# Tuning a nanobody against a HicB-like antitoxin

A tyrosine on a β-strand, offering both an aromatic face and a hydroxyl, is the landmark of this site, with valines, a leucine-bearing loop and several acidic residues around it. The target is the HicB-like antitoxin of toxin-antitoxin system domain-containing protein from Treponema vincentii, possibly just one domain of it.

Target sequence: MRKMTYLAVFEPVGNGAYSIYFPNVLGCVSYGKNFQEAQAMAQEALELHIYGLEKDGDELPVENFSDIQVEAGDIVCAITIYPDVVKKQMDNRRVRTNCTIPYHLKRKAEAQGINFSQVLETALEELCS

Starting nanobody: QVQLQESGGGLVQAGGSLRLSCAASGSLSRVVRYGWYRQAPGKQRELVAAIYRRGTTNYANSVKGRFTISRDNAANTVYLQMNSLKPEDTAVYYCNVLLLAEGEGFPEYWGQGTQVTVSS

The two are predicted to dock like this:
């Protein structure tokens, strides 16, 4: 199972909250109102960021554990993700799709209690196999 | 609120250099990150350089070694030094700032953009 690890810097920002960035993951930022939330948010932010890069065919950041600039009170955490697990989760989520159909078909389908989303999903699974 | 104004774009020959500036004004209470994005015709907007509150910088692989982001906190200004420019660097370049607002997350502000055109 493929895994990736990147360092996150947790910057204290008052009232127990943390602002988070990944020095080697361009543009990946997060926030948590306490340390435990910040860890969860950092995990999710990294997961979604890497998912987006791979979906778009972009190069992935190199794992680098050196040259981290921090100040007193900062916390450095290693955040490990499993991109293939994330990809399966994201590819199976339900998303809104807007479409139109002829009025007479809509009336007939509704009269029969047909679930439009299920019909569409089944048809797409068959067509894309 | 925050206002961002880019300057320094223009036409330059391949191999040349440009320096972009982004002046920020307004309520800049806590900057998390300044970023430079670019968008070429028909492509998605991409982040090419970032500088964080602690001074850490990072770059897209396509510009690493050629572009340098820097800032002047006293002037609330961020810069992008672009060296060894290539035709594929042609794009509208946007300045972006993320702030930290307690209870509101990361408010994000954008400039209007400045055109950079690199001729071969």

All structures and binding verdicts here are computed, and none has been checked by experiment. Numbering is sequential along each chain, not by an antibody scheme. Each mutant is built on and compared with the template, meaning the best design so far.

At the start, the binder's CDR2 covers target Tyr21 and reaches target Glu11, Glu71 and Asp74 with its arginines. CDR3 lies over target Val13, Val29, Ser30 and Tyr31.

## Mutant 1: position 102

For binding to the target, leucine in place of Glu102 is predicted to be neutral. This CDR3 glutamate only grazes target Asn15, whereas leucine rests against target Tyr31. The added nonpolar contact brings no clear gain, so the template stays.

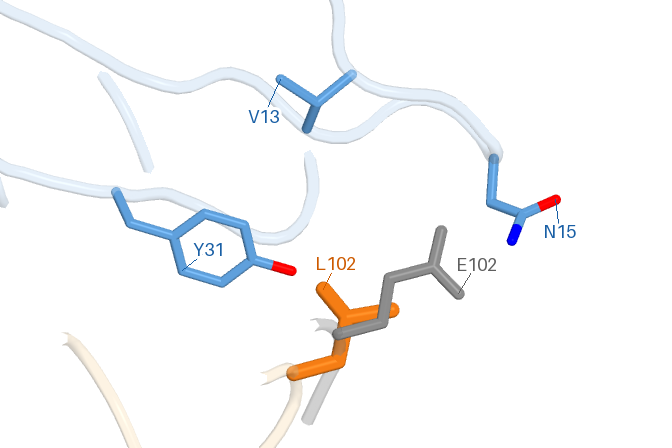
Leucine in place of Glu102 near target Val13, Asn15 and Tyr31, with the old side chain gray, the new one orange and target residues blue. In every panel, a dashed line is a polar contact in that particular model; only those that persist from model to model count as bonds in the text.

## Mutant 2: position 58

Once aspartate is introduced in place of Asn58, the predicted interaction weakens. The CDR2 asparagine hydrogen-bonds to the backbone of target Pro23 and leans on target Leu26, while the mutant cannot be placed reliably. A proline backbone offers only an acceptor, so the likely problem is that aspartate lacks asparagine's donor group. Asn58 stays.

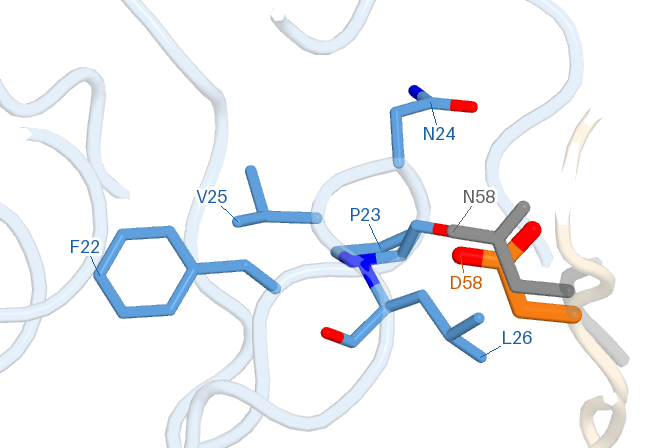
Aspartate in place of Asn58 beside the target loop from Phe22 to Leu26.

## Mutant 3: positions 100 and 106

Looking at isoleucine in place of Leu100 together with leucine in place of Phe106, the computed verdict is favorable. Both CDR3 positions keep their partners: target Val13 and Tyr31 for position 100, and target Val29, Ser30 and Tyr31 for position 106. The new shapes may fit this largely nonpolar patch better, but neither mutation can be credited alone. This becomes the template.

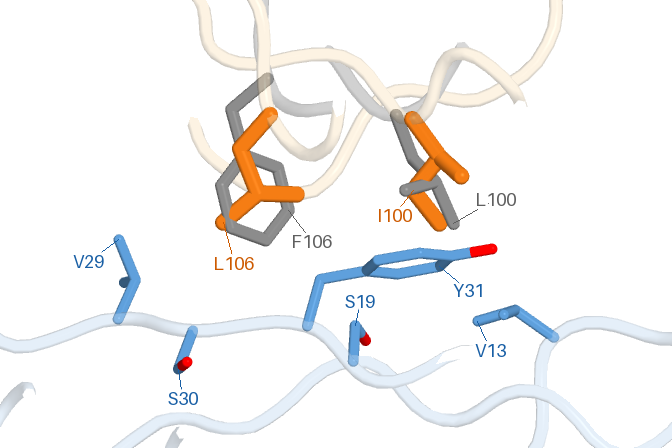
Isoleucine in place of Leu100 and leucine in place of Phe106, with target Val13, Ser19, Val29, Ser30 and Tyr31.

## Mutant 4: position 52

Isoleucine in place of Tyr52 weakens predicted binding. The CDR2 tyrosine spans target Tyr21 and Val29, but isoleucine reaches only Tyr21. Binder Leu98 also loses target Val29, although binder Arg33 gains a hydrogen bond to the backbone of target Gly27. The shorter side chain probably covers this surface less well, and Tyr52 is kept.

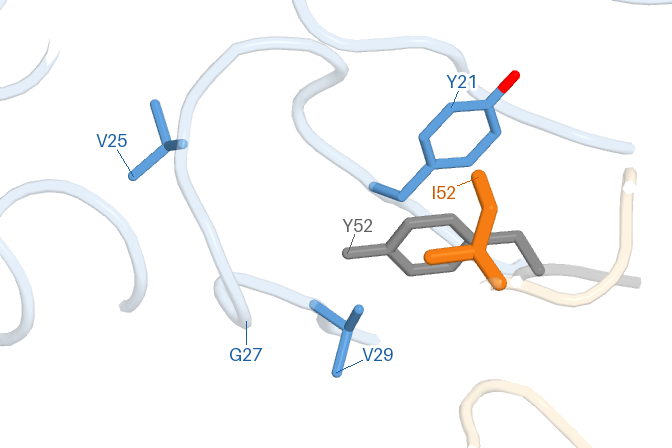
Isoleucine in place of Tyr52, with target Tyr21, Val25, Gly27 and Val29.

## Mutant 5: position 32

Alanine in place of Val32 is predicted to be beneficial. Valine in CDR1 presses against target Ser19, which alanine hardly reaches. Less contact does not itself explain a gain, though removing bulk beside a small polar residue might let the loops settle more comfortably. Ala32 joins the template.

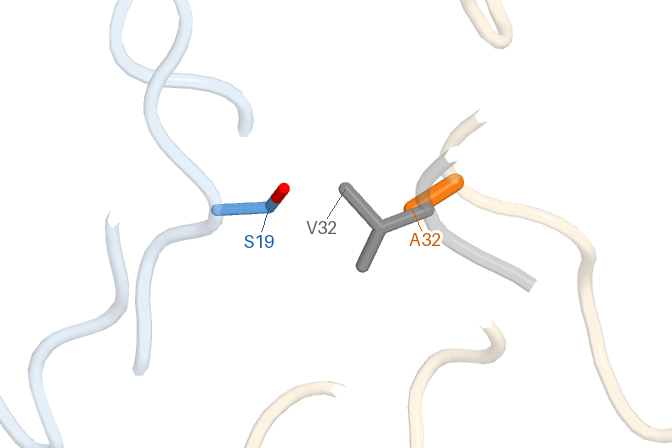
Alanine in place of Val32, next to target Ser19.

## Mutant 6: positions 52 and 106

With phenylalanine in place of Tyr52 and lysine in place of Leu106, the predicted interaction weakens sharply. In the template, Tyr52 sits on target Tyr21 and Leu106 on target Val29, Ser30 and Tyr31. The mutant has no dependable pose. Removing a hydroxyl and putting a charge on a nonpolar patch could both contribute, and neither mutation is kept.

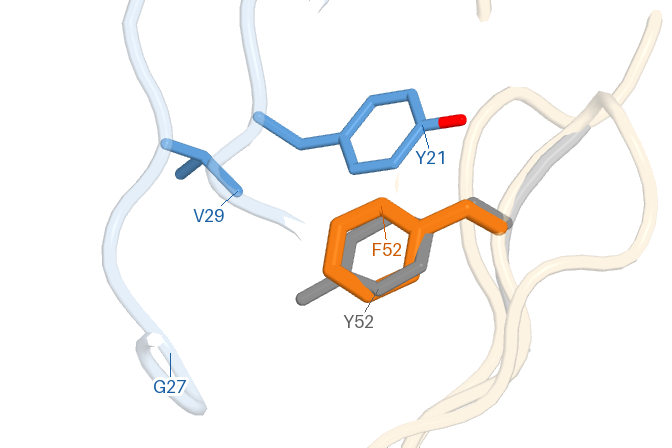
Phenylalanine in place of Tyr52 near target Tyr21, Gly27 and Val29, with the mutant laid onto the template's pose.

## Mutant 7: position 102

Looking at leucine in place of Glu102 on the current template, the computed verdict is favorable. Glutamate here hydrogen-bonds to target Asn15, and leucine trades that for packing against target Val13 and Gly14.

The same mutation was neutral in mutant 1, where it met target Tyr31. The intervening changes at binder positions 32, 100 and 106 presumably steer it toward a more useful spot. Leu102 is carried forward.

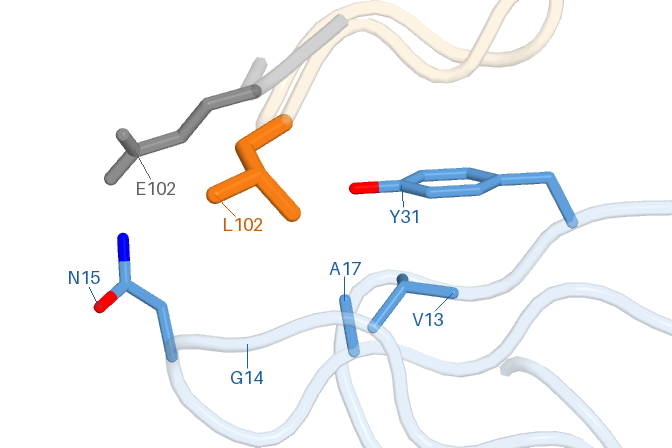
Leucine in place of Glu102, with target Val13, Gly14, Asn15, Ala17 and Tyr31.

## Mutant 8: positions 59, 102, 105 and 106

Combining histidine in place of Tyr59, isoleucine in place of Leu102, leucine in place of Gly105 and tyrosine in place of Leu106 greatly weakens predicted binding. Binder position 59 brushes target Leu26 either way. Ile102 lets go of target Val13 and Gly14, and Leu105 loses glycine's faint contact with target Tyr31. Tyr106 hydrogen-bonds to target Ser30 and the Tyr31 backbone but leaves Val29.

Elsewhere, binder Tyr52 and Ile100 gain contacts, while binder Arg30 and Gly103 lose hydrogen bonds to target Val13 and Tyr31, respectively. CDR3 seems to be seated less well, though no single mutation can be blamed. The template stands.

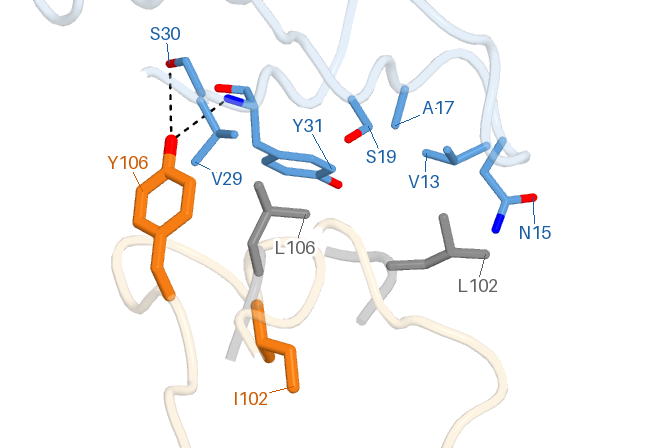
Tyrosine in place of Leu106 and isoleucine in place of Leu102, with target residues including Val13, Val29, Ser30 and Tyr31.

## Mutant 9: positions 34 and 56

For binding, glycine in place of Tyr34 plus valine in place of Thr56 is predicted to be neutral. Position 34 in CDR1 has no consistent target contact before or after. Valine in CDR2 keeps threonine's packing on target Tyr21 but cannot keep its hydrogen bond. Binder Arg33 and Tyr52 gain bonds to the target Gly27 backbone, while binder Leu102 slips off target Gly14. These shifts may cancel out, and the template is unchanged.

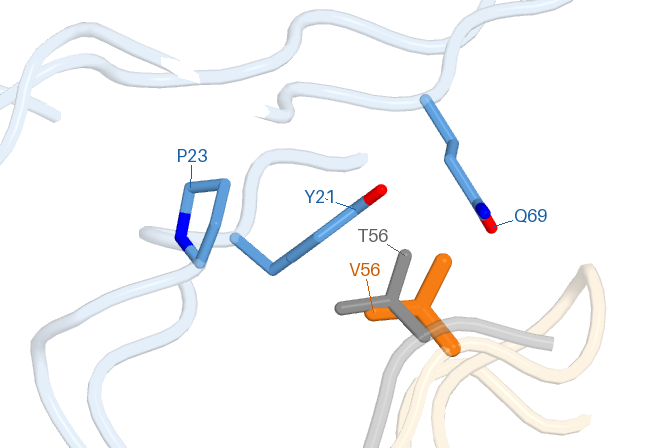
Valine in place of Thr56, with target Tyr21, Pro23 and Gln69.

## Mutant 10: positions 32, 58, 100 and 102

Once threonine in place of Ala32, phenylalanine in place of Asn58, leucine in place of Ile100 and threonine in place of Leu102 are introduced, the predicted interaction becomes much weaker. No trustworthy pose emerges. Phenylalanine cannot reproduce the Asn58 bond to target Pro23, and the other mutations alter residues facing target Ser19, Val13 and Gly14. The causes cannot be separated, and all four are dropped.

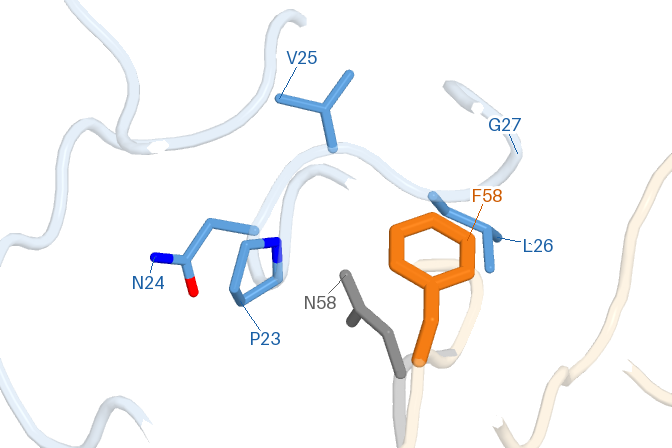
Phenylalanine in place of Asn58 by target Pro23 through Gly27, with the mutant laid onto the template's pose.

## Mutant 11: position 100

Looking at phenylalanine in place of Ile100, the computed verdict is unfavorable. The ring keeps target Val13 and adds Tyr31, and binder Arg33 gains contacts with target Gly27 and Val29. However, binder Arg30 and Leu102 lose their holds on target Val13, and binder Leu98 leaves target Val29. The larger side chain appears to displace its neighbors, so Ile100 stays.

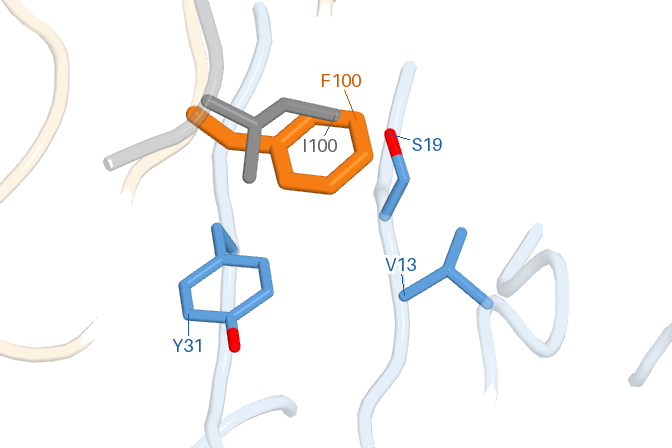
Phenylalanine in place of Ile100 near target Val13, Ser19 and Tyr31, with the template laid onto the mutant's pose.

## Mutant 12: position 52

Phenylalanine in place of Tyr52, now alone, weakens predicted binding. The ring still lies on target Tyr21 and even adds Val29, so the contacts do not explain the loss. Tyr52 hydrogen-bonds to the target Gly27 backbone in several other models, which hints that its hydroxyl matters. That would fit the isoleucine result too. Tyr52 remains.

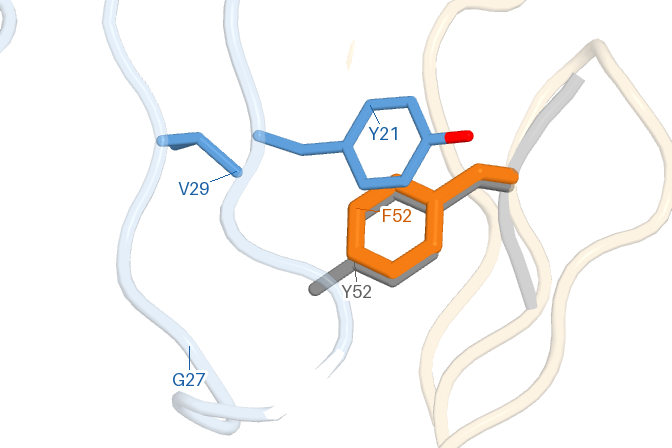
Phenylalanine in place of Tyr52, with target Tyr21, Gly27 and Val29.

## Mutant 13: position 56

Valine in place of Thr56, by itself, is predicted to be neutral for binding. Packing on target Tyr21 survives while the hydrogen bond to it goes. The two side chains are nearly the same shape, which suggests that fit counts for more than the hydroxyl. The template keeps threonine.

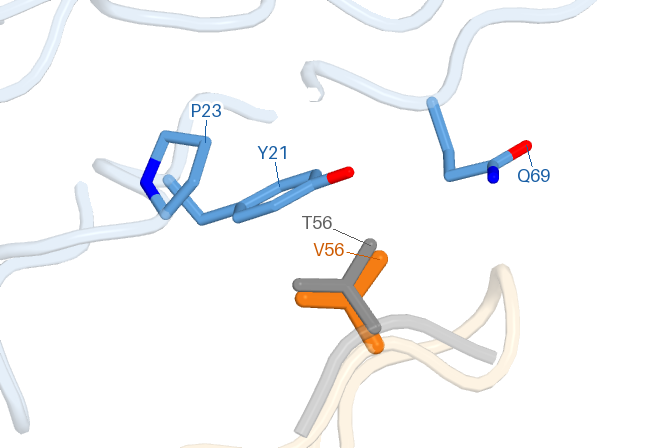
Valine in place of Thr56, beside target Tyr21, Pro23 and Gln69.

## Mutant 14: positions 56 and 58

With isoleucine in place of Thr56 and aspartate in place of Asn58, the predicted interaction weakens greatly. Both keep their packing, on target Tyr21 and Leu26 respectively, but the hydrogen bonds to target Tyr21 and Pro23 disappear. Aspartate is the likelier culprit, since it was harmful alone, though isoleucine's extra bulk may contribute. Neither is kept.

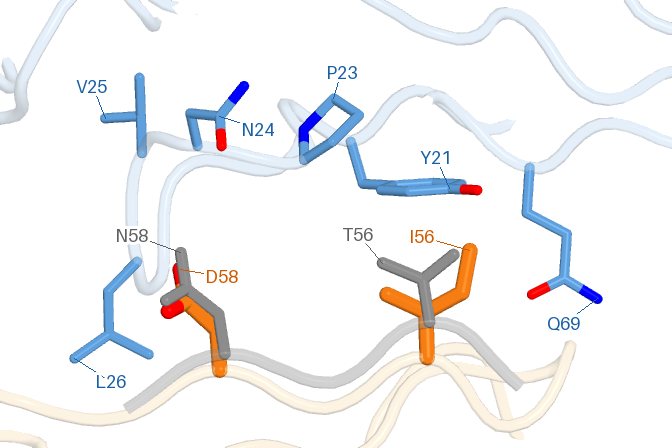
Isoleucine in place of Thr56 and aspartate in place of Asn58, with target Tyr21, Pro23 through Leu26, and Gln69.

## Mutant 15: positions 33, 53, 54 and 56

Looking at methionine in place of Arg33, serine in place of Arg53, histidine in place of Arg54 and valine in place of Thr56, the computed verdict is favorable. Met33 only skims target Gly27 and Val29, and Val56 again packs on target Tyr21 without a hydrogen bond.

Both CDR2 arginines had salt bridges to target Glu11, with Arg54 also pairing with target Glu71 and Asp74. Now Ser53 and His54 hydrogen-bond to Glu11, and His54 rests on Glu71. Binder Arg30 leaves the target Val13 backbone to form a salt bridge with Glu11, while binder Tyr52 bonds to the target Gly27 backbone. Less crowding of positive charge may help, but the credit belongs to the set, which becomes the template.

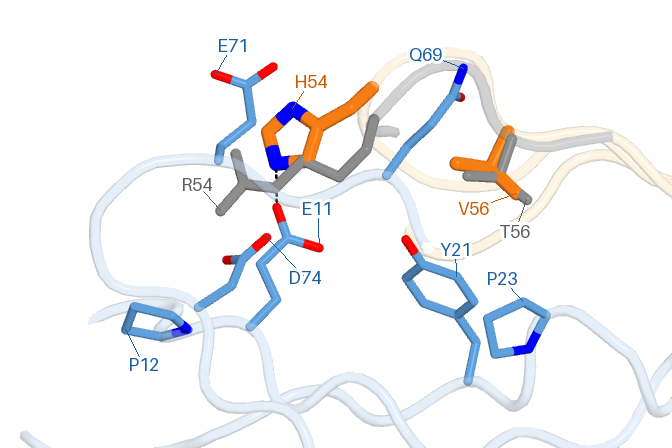
Histidine in place of Arg54 and valine in place of Thr56, with target residues including Glu11, Tyr21, Glu71 and Asp74.

## The resulting design

Mutant 15 is the best design overall, with a confidently modelled interface and far better predicted binding than the start. It carries Ala32, Met33, Ser53, His54, Val56, Ile100, Leu102 and Leu106.

Final sequence: QVQLQESGGGLVQAGGSLRLSCAASGSLSRVAMYGWYRQAPGKQRELVAAIYSHGVTNYANSVKGRFTISRDNAANTVYLQMNSLKPEDTAVYYCNVLLIALGEGLPEYWGQGTQVTVSS

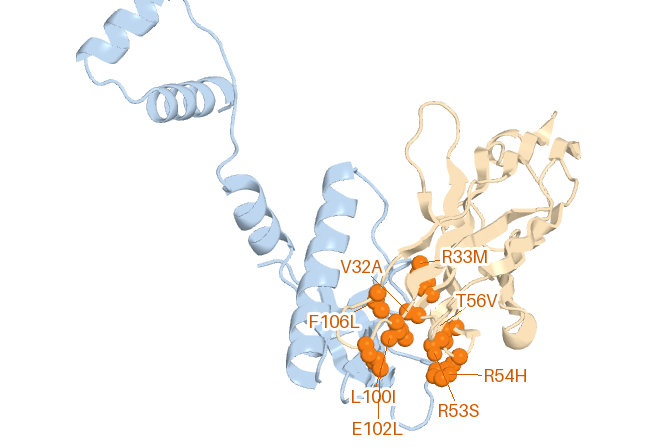
The final complex, with the target pale blue, the binder pale orange and side chains that differ from the start as orange spheres.

## What this target wants

In CDR2, the predictions favor Tyr52 across target Tyr21, Gly27 and Val29, and Asn58 as a donor to the target Pro23 backbone. Position 56 accepts threonine or valine. Framework Leu47 and Asn61 meet target Leu26 and Glu59, though neither was varied.

In CDR3, they favor medium aliphatic side chains: Ile100 and Leu102 around target Val13, and Leu106 alongside the unvaried Leu98 at target Val29. A small residue suits binder position 32. Target Glu11 appears well served by Arg30 plus the polar Ser53 and His54, without a cluster of arginines.

The predictions argue against aspartate at binder position 58, isoleucine or phenylalanine at 52, and phenylalanine at 100. Lysine and tyrosine at 106 are also suspect, although each was tried only alongside other mutations.